Side-chain substitutions in a minibinder for a PadR-like regulator

The target is an archaeal transcriptional regulator of the PadR-like family.

Target sequence: MQLKEKNLYKGIIYLTLLGIGESMGIRDKVNRELRSGLYTLFILKSVDALGKTYGYEIIKYIERKSDGRIKMKDATVYPVLRYLDRHKILKSFWATTGSGVPRKYYALTDEGKKLLKELIDDYRVLEKLAKNILEVGE

Starting binder sequence: MLSEEEILRRALEVAKKGGSKEEFKRLLKEALRARGLSEERADYILRNVNMNDFADMSYDEFRRVFEGYVQ

Modelled complex:
């Protein structure tokens, strides 16, 4: 549920403590925090859409779907994939396809498909609540 | 000097510690070339490898994947 969200935010806190965040304007910092709260959901949805997939393909998929505006780094994506795999939301396996080079692939488990559906529903509720709080109509 | 096992264990340690991607690839390339792969084939494999995929592996799992590269 929320137990591992601390791990996802750890990288943001670390960058801030090193002073990297201090070189950014407030707008950029807040936008990164907004995006990071959705990254696990985006990764899960990407795996659902792609079926059998791997980390680099997920990164490219999200970049394309966001018109280049979200360029996730390995340091963001791979810890999420490993976490979801350990908790049986994803399953992973090694296979050789097209390239002739073994790769680690991920796919949603049945539990992962159920979780994704629930999280999308939760997001729809959150979106409606956010519109009311922010006083935006559409 | 270093055995294949020593090279592979060092490469895996780099992956587990989140070390240099370049160091990981150099060590893996050394093992691939020692097995007789051409430089061109080894470089092709390395372009398709991500160190982060190995971070959770045991040595035995890593070795099985390595054997897949050299088949």
């Amino acid at each position: 549920m929320q137990l591992k969200e601390k791990n996802l935010y750890k990288g943001i806190i670390y960058l801030t403590l090193l002073g990297i965040g201090e070189s950014m304007g407030i707008r950029d910092k807040v936008n990164r925090e907004l995006r990071s709260g959705l990254y696990t959901l985006f990764i899960l949805k990407s795996v659902d859409a792609l079926g059998k997939t791997y980390g680099y393909e997920i990164i490219k998929y999200i970049e394309r779907k966001s018109d280049g505006r979200i360029k996730m780094k390995d340091a963001t994506v791979y810890p999420v994939l490993r976490y979801l795999d350990r908790h049986k939301i994803l399953k992973s396996f090694w296979a050789t396809t097209g390239s002739g080079v073994p790769r680690k692939y991920y796919a949603l488990t049945d539990e992962g498909k159920k979780l994704l559906k629930e999280l999308i529903d939760d997001y729809r509720v959150l979106e409606k609540l956010a519109k009311n709080i922010l006083e935006v109509g559409e | 000097m270093l055995s294949e096992e020593e090279i592979l264990r060092r490469a895996l340690e780099v992956a587990k510690k989140g070390g240099s991607k370049e160091e990981f690839k150099r060590l893996l390339k050394e093992a691939l070339r020692a097995r007789g792969l051409s430089e061109e084939r080894a470089d092709y494999i390395l372009r398709n490898v991500n160190m982060n995929d190995f971070a959770d592996m045991s040595y035995d799992e890593f070795r099985r994947v390595f054997e897949g590269y050299v088949q």

All structures and effects on binding here are computed rather than measured, and may be mistaken.

The first step makes N48→H and S58→G in the binder, and the result is expected to be a stronger binder. In helix 3, N48 touches target V101 and hydrogen-bonds to R103. Histidine gives up that bond but lies against both S99 and V101, so its flat ring may cover this target loop better. Position 58 has no steady contact either way. Both substitutions enter the running best.

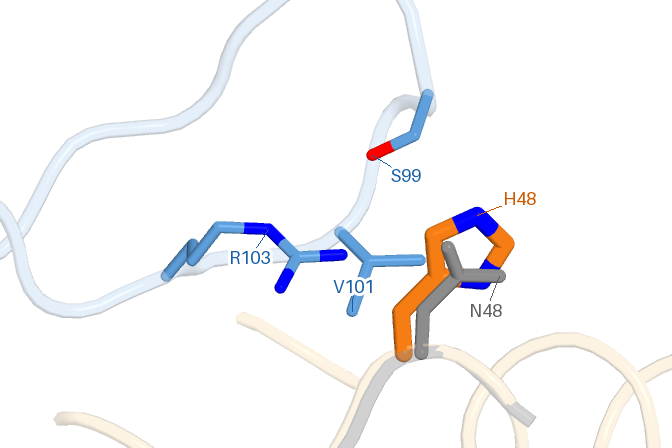
Binder N48→H beside target S99, V101 and R103, with the old side chain gray, the new one orange and target residues blue. These views use one predicted model apiece and draw its polar contacts as dashes; the text counts only contacts that most of the models share.

K17→R with D53→E gives what is expected to be a weaker binder. Position 17 stays off the interface. In helix 4, the longer E53 keeps the aspartate's contacts with target W94 and K104 and also reaches Y78 with a hydrogen bond. These contacts do not explain the decline, and the pair is dropped.

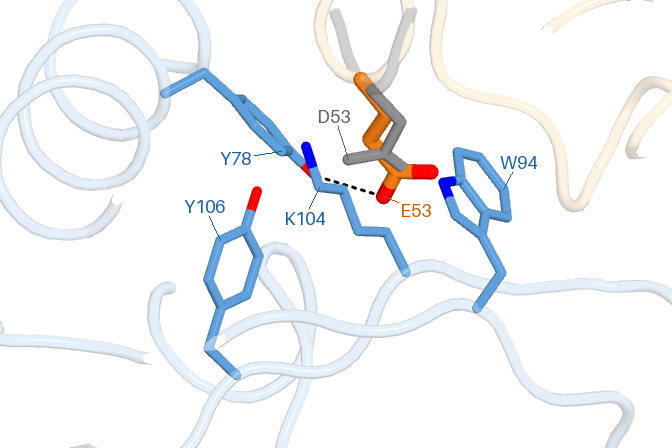
Binder D53→E with target Y78, W94, K104 and Y106.

With I45→Y and Y69→M, a far weaker binder is expected. Beforehand, I45 rests against target V101, and Y69, in helix 5, against V101 and P102. The variant cannot be placed reliably on the target. Extra bulk at 45 or loss of the ring at 69 could spoil the fit around this loop.

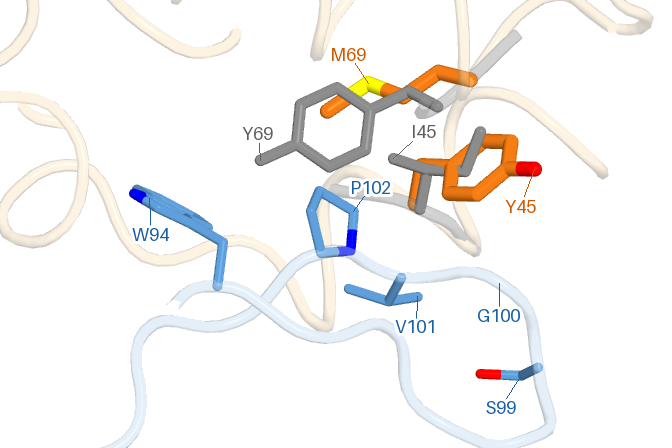
Binder Y69→M and I45→Y near target W94, V101 and P102.

The next step combines Y44→E, V65→A and Y69→F, and is expected to yield a far weaker binder. Y44 had touched target V101 and hydrogen-bonded to the S99 backbone, V65 had met W94, and Y69 had covered V101 and P102. No dependable complex emerges. Stripping away so much nonpolar surface is a plausible cause.

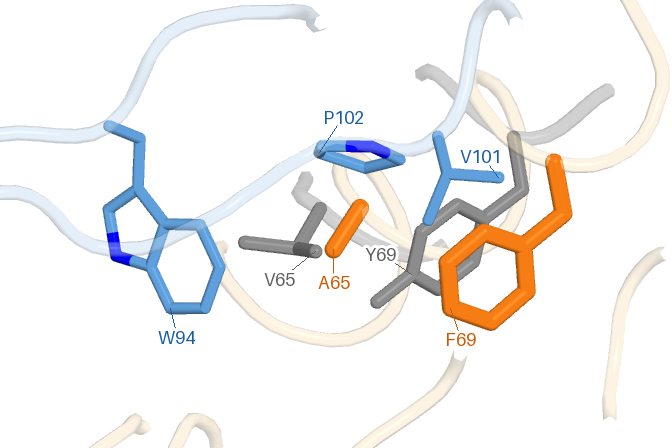
Binder Y69→F and V65→A near target W94, V101 and P102.

R41→Q, N50→Y and Y69→F together are expected to make a far weaker binder. R41 only grazes target G100, but the loop residue N50 hydrogen-bonds to D74 and Y78, a role a bulky tyrosine may be unable to fill. Again the binding geometry is uncertain. Y69→F recurs here, but is never tested alone.

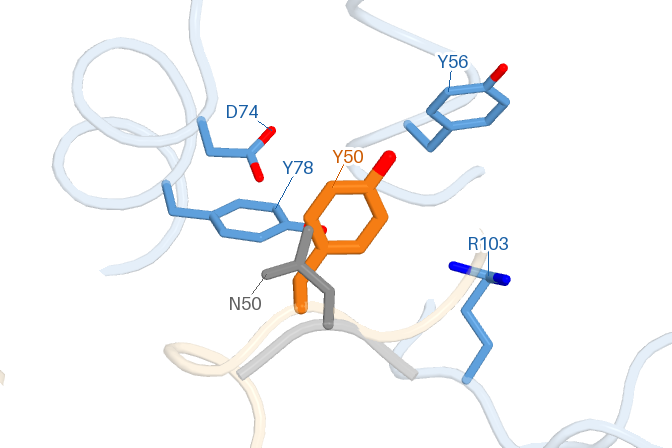
Binder N50→Y among target Y56, D74, Y78 and R103.

The variant carrying I45→V and M57→D is expected to be a stronger binder. The smaller V45 still reaches target V101. In the loop after helix 4, methionine simply leaned on target W94, whereas aspartate hydrogen-bonds to it and forms a salt bridge with K104. An acid seems well matched to an indole NH and a lysine side by side. Binder E61 also meets W94 now, and both substitutions are kept.

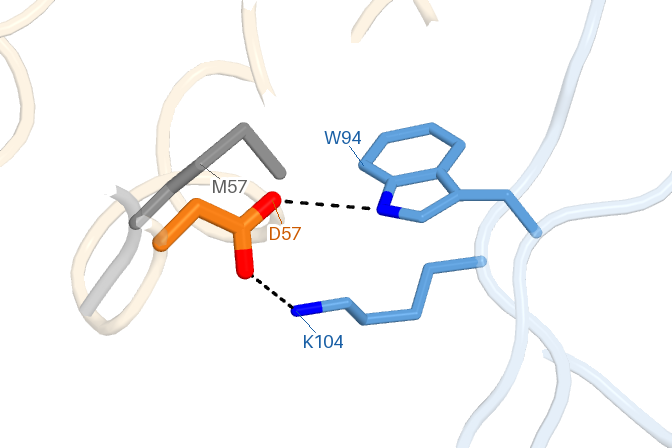
Binder M57→D with target W94 and K104.

A weaker binder is expected from V45→M with V65→I. M45 still touches target V101, but I65 keeps only W94 of the valine's partners, W94 and P102. Binder Y44 and N50 lose their hydrogen bonds to target S99 and Y78. Larger side chains may nudge the binder out of register, so both valines stay.

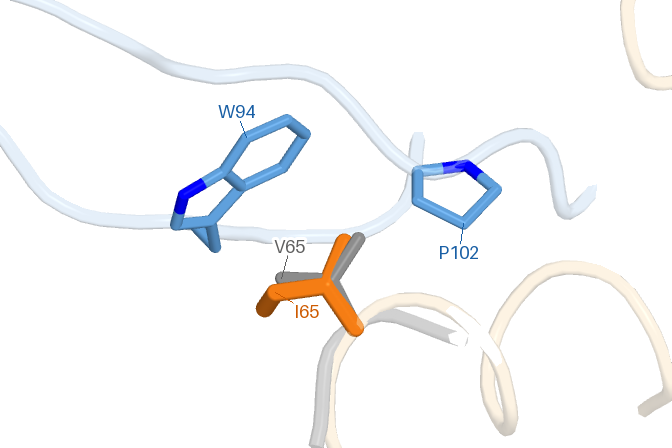
Binder V65→I with target W94 and P102.

Pairing H48→N with N52→G is expected to produce a weaker binder. N48 recovers its hydrogen bond to target R103 but leaves S99, and binder V45 slips off V101. Glycine at 52 retains a backbone bond to target R82 but has no side chain to lay against Y78. New contacts from binder D53 to target Y78 and Y106 apparently do not compensate.

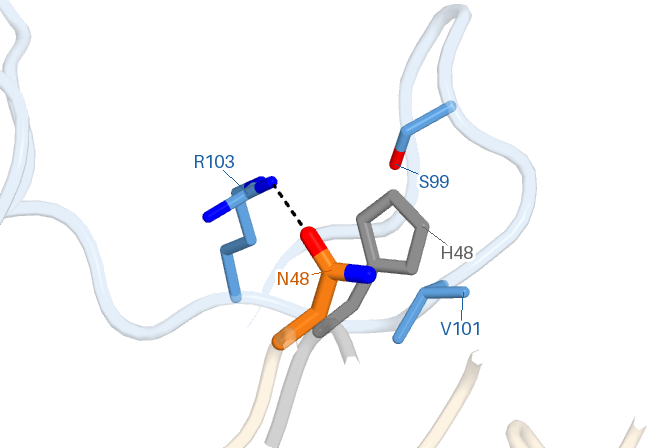
Binder H48→N with target S99, V101 and R103.

Y69→G, made alone, is expected to give a weaker binder. The ring's contacts with target V101 and P102 vanish. Binder F62 and F66 now meet P102, but D53 and D57 lose hydrogen bonds to target K104 and W94. The tyrosine thus seems to help position the wider interface, and it is retained.

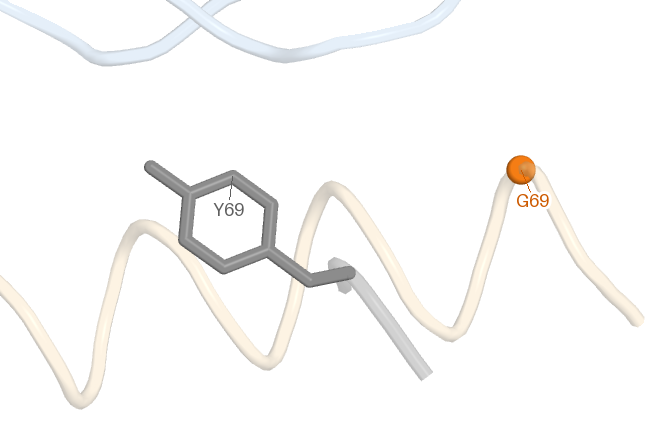
Binder Y69→G, with the old binder laid onto the new pose and no target residue near enough to draw.

After G68→A, the design is expected to be a stronger binder. Both residues only brush target P102. Elsewhere, binder D53 gains a salt bridge with target R103 and a hydrogen bond to the K104 backbone, and E61 bonds to W94, while N50 loses its bond to Y78. Alanine favors helices more than glycine does, so it may act by steadying helix 5. It joins the running best.

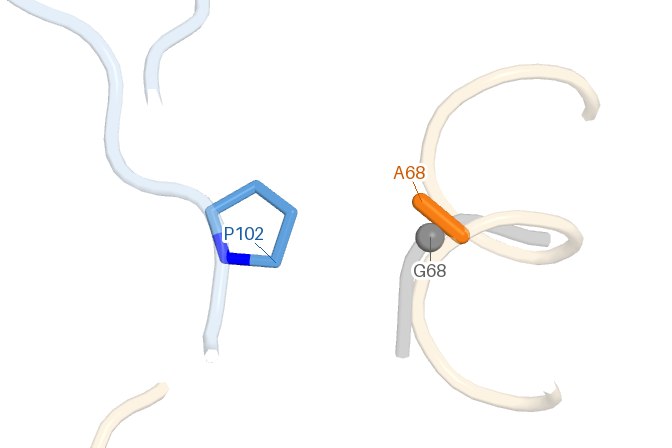
Binder G68→A beside target P102.

The single substitution N52→M is expected to make a weaker binder. Asparagine touches only target Y78, whereas methionine spreads across D74, A75, Y78 and P79. However, neighboring binder D53 loses its salt bridge with R103 and its side-chain bond to the K104 backbone. The added surface seems to cost more valuable polar interactions.

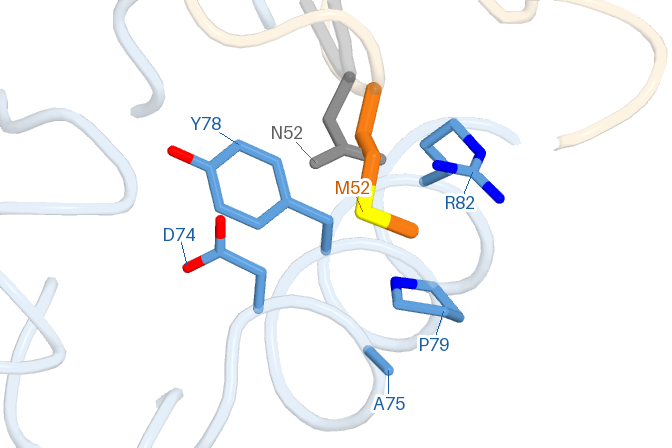
Binder N52→M with target D74, A75, Y78, P79 and R82.

For R64→L with Y69→Q, the expectation is a far weaker binder. Position 64 has no steady contact in either form. Q69 reaches target V101 but not P102, and binder Y44, N50 and E61 lose contacts with V101, Y78 and W94, respectively. A flexible amide is probably a poor stand-in for the ring, though L64 may share responsibility.

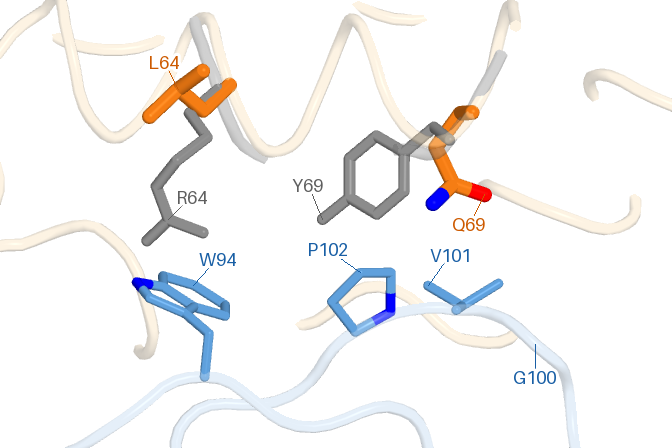
Binder Y69→Q and R64→L, with target W94, G100, V101 and P102.

H48→N now returns by itself, and a weaker binder is expected. Asparagine holds target V101 but not S99. Binder N50 regains its bond to Y78, yet D53 loses its R103 salt bridge and its side-chain bond to the K104 backbone. This isolates the preference for histidine, which stays.

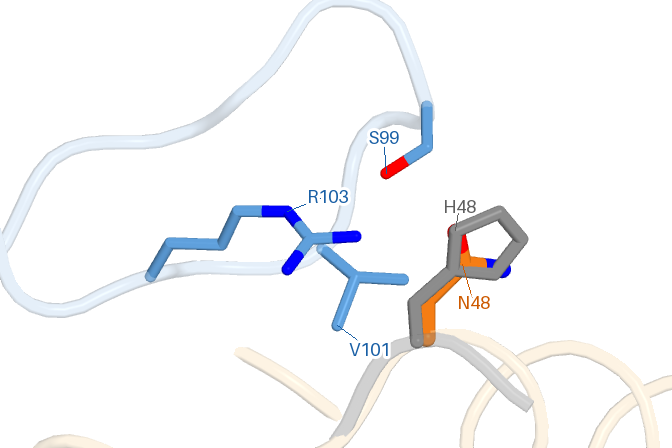
Binder H48→N near target S99, V101 and R103.

Together, K21→Q, D53→E and D57→E are expected to give a stronger binder. Q21, in helix 2, gives up a salt bridge with target D74. E53 keeps the links to R103 and the K104 backbone while adding a hydrogen bond to Y78. E57 keeps the K104 salt bridge and both lies against W94 and bonds to it. The longer acids may span these sites better, although D53→E earlier belonged to a losing pair, so its value may depend on context. All three are carried forward.

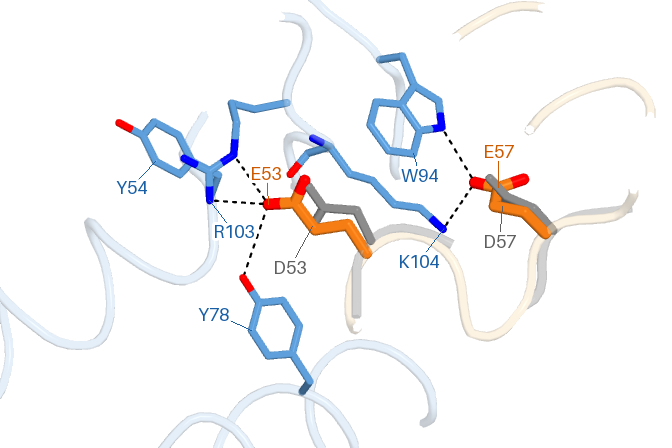
Binder D53→E and D57→E with target Y54, Y78, W94, R103 and K104.

Reversing a charge with E57→R is expected to leave a far weaker binder. Arginine finds a salt bridge with target D85 and a hydrogen bond to S92, but abandons W94 and sits close to the positive K104. Binder D56 also loses its salt bridge with target R86. Repulsion in place of attraction is the likely cause, and the glutamate stays.

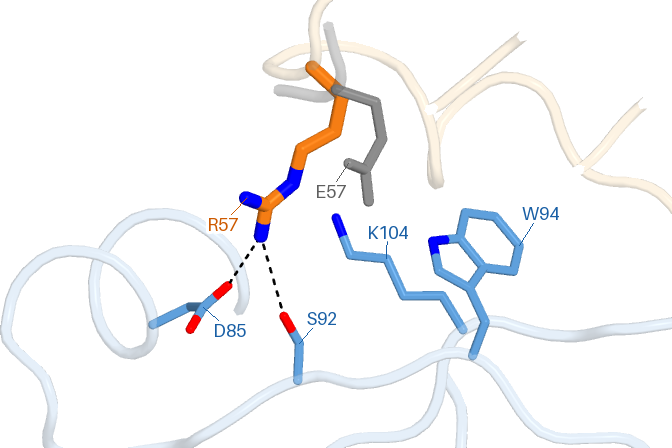
Binder E57→R with target D85, S92, W94 and K104.

E53→G is expected to give a far weaker binder. The glutamate ties together target Y78, W94, R103 and K104, whereas glycine offers only a backbone hydrogen bond to K104. With nothing else substituted, this step points to E53 as a central anchor, though glycine may also loosen helix 4.

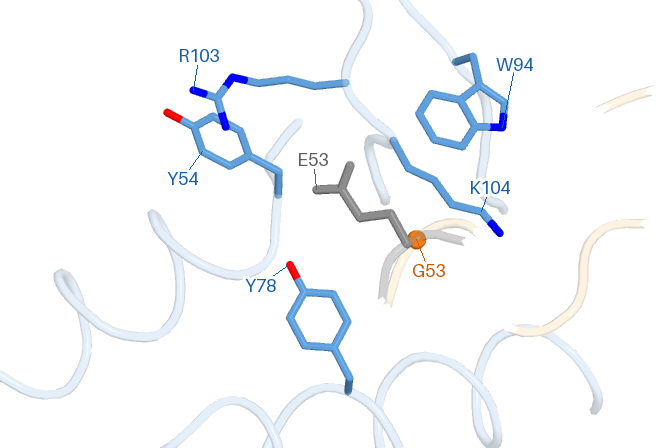
Binder E53→G with target Y54, Y78, W94, R103 and K104.

A far weaker binder is expected when V45→T accompanies V65→F. The more polar T45 hardly reaches target V101. F65 still meets W94 and P102, but binder Y44 loses its hold on S99 and V101. The large ring may push the target loop away, or threonine may support it poorly.

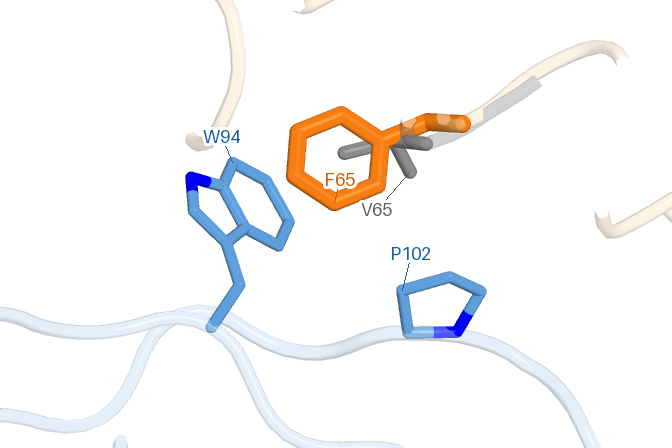
Binder V65→F with target W94 and P102.

With E53→F and V65→T, the design is expected to be a far weaker binder. Phenylalanine cannot supply the glutamate's salt bridge with target R103 or its side-chain hydrogen bonds, and threonine brings a hydroxyl to the nonpolar contact with W94 and P102. The variant has no trustworthy placement, so these explanations are tentative. Neither substitution is kept.

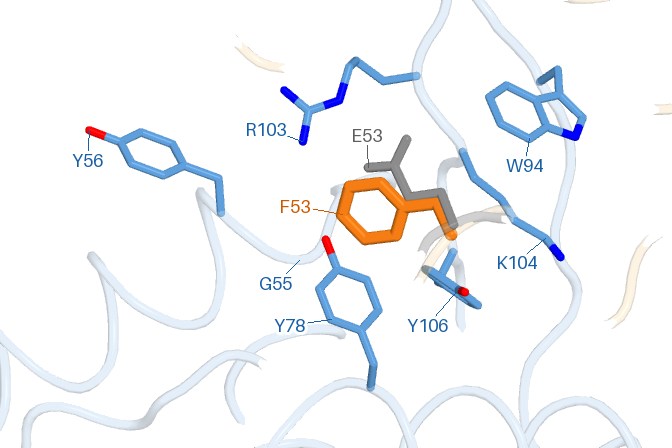
Binder E53→F, laid onto the earlier design's pose, near target Y78, W94, R103 and K104.

The overall best design differs from the start by K21→Q, I45→V, N48→H, D53→E, M57→E, S58→G and G68→A. It has a confidently modelled interface and is expected to be a far stronger binder than the starting design.

Final binder sequence: MLSEEEILRRALEVAKKGGSQEEFKRLLKEALRARGLSEERADYVLRHVNMNEFADEGYDEFRRVFEAYVQ

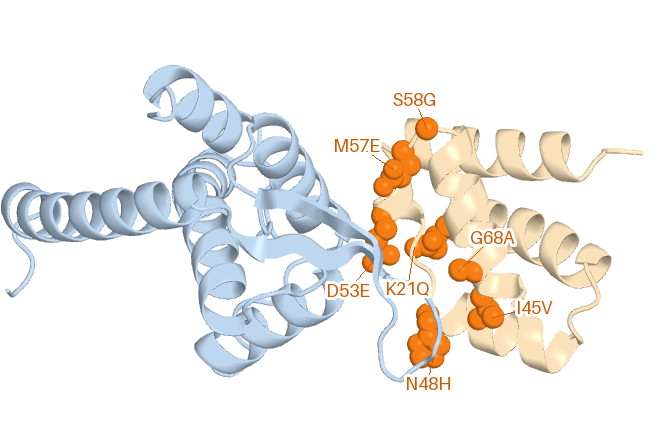
The final complex, with the target pale blue, the binder pale orange and side chains that differ from the start as orange spheres.

Against this target, the predictions favor acids at binder positions 53 and 57, both glutamate in the best design, facing target R103 and K104 and hydrogen-bonding to Y78 and W94. Around the target loop from S99 to P102, they favor rings at binder Y44, H48 and Y69, with a helix-forming alanine at 68. Compact valines at 45 and 65 appear to suit target V101 and W94, although these positions were only changed alongside others. Binder N50 and N52 provide small polar side chains by target D74 and Y78, and D56 pairs with R86.

The predictions disfavor a positive charge at binder position 57, removal of the side chain at 53 or 69, methionine or glycine at 52 and, less certainly, added bulk at 45, 50 or 65. New contacts tend not to help when they displace the network around target W94, R103 and K104.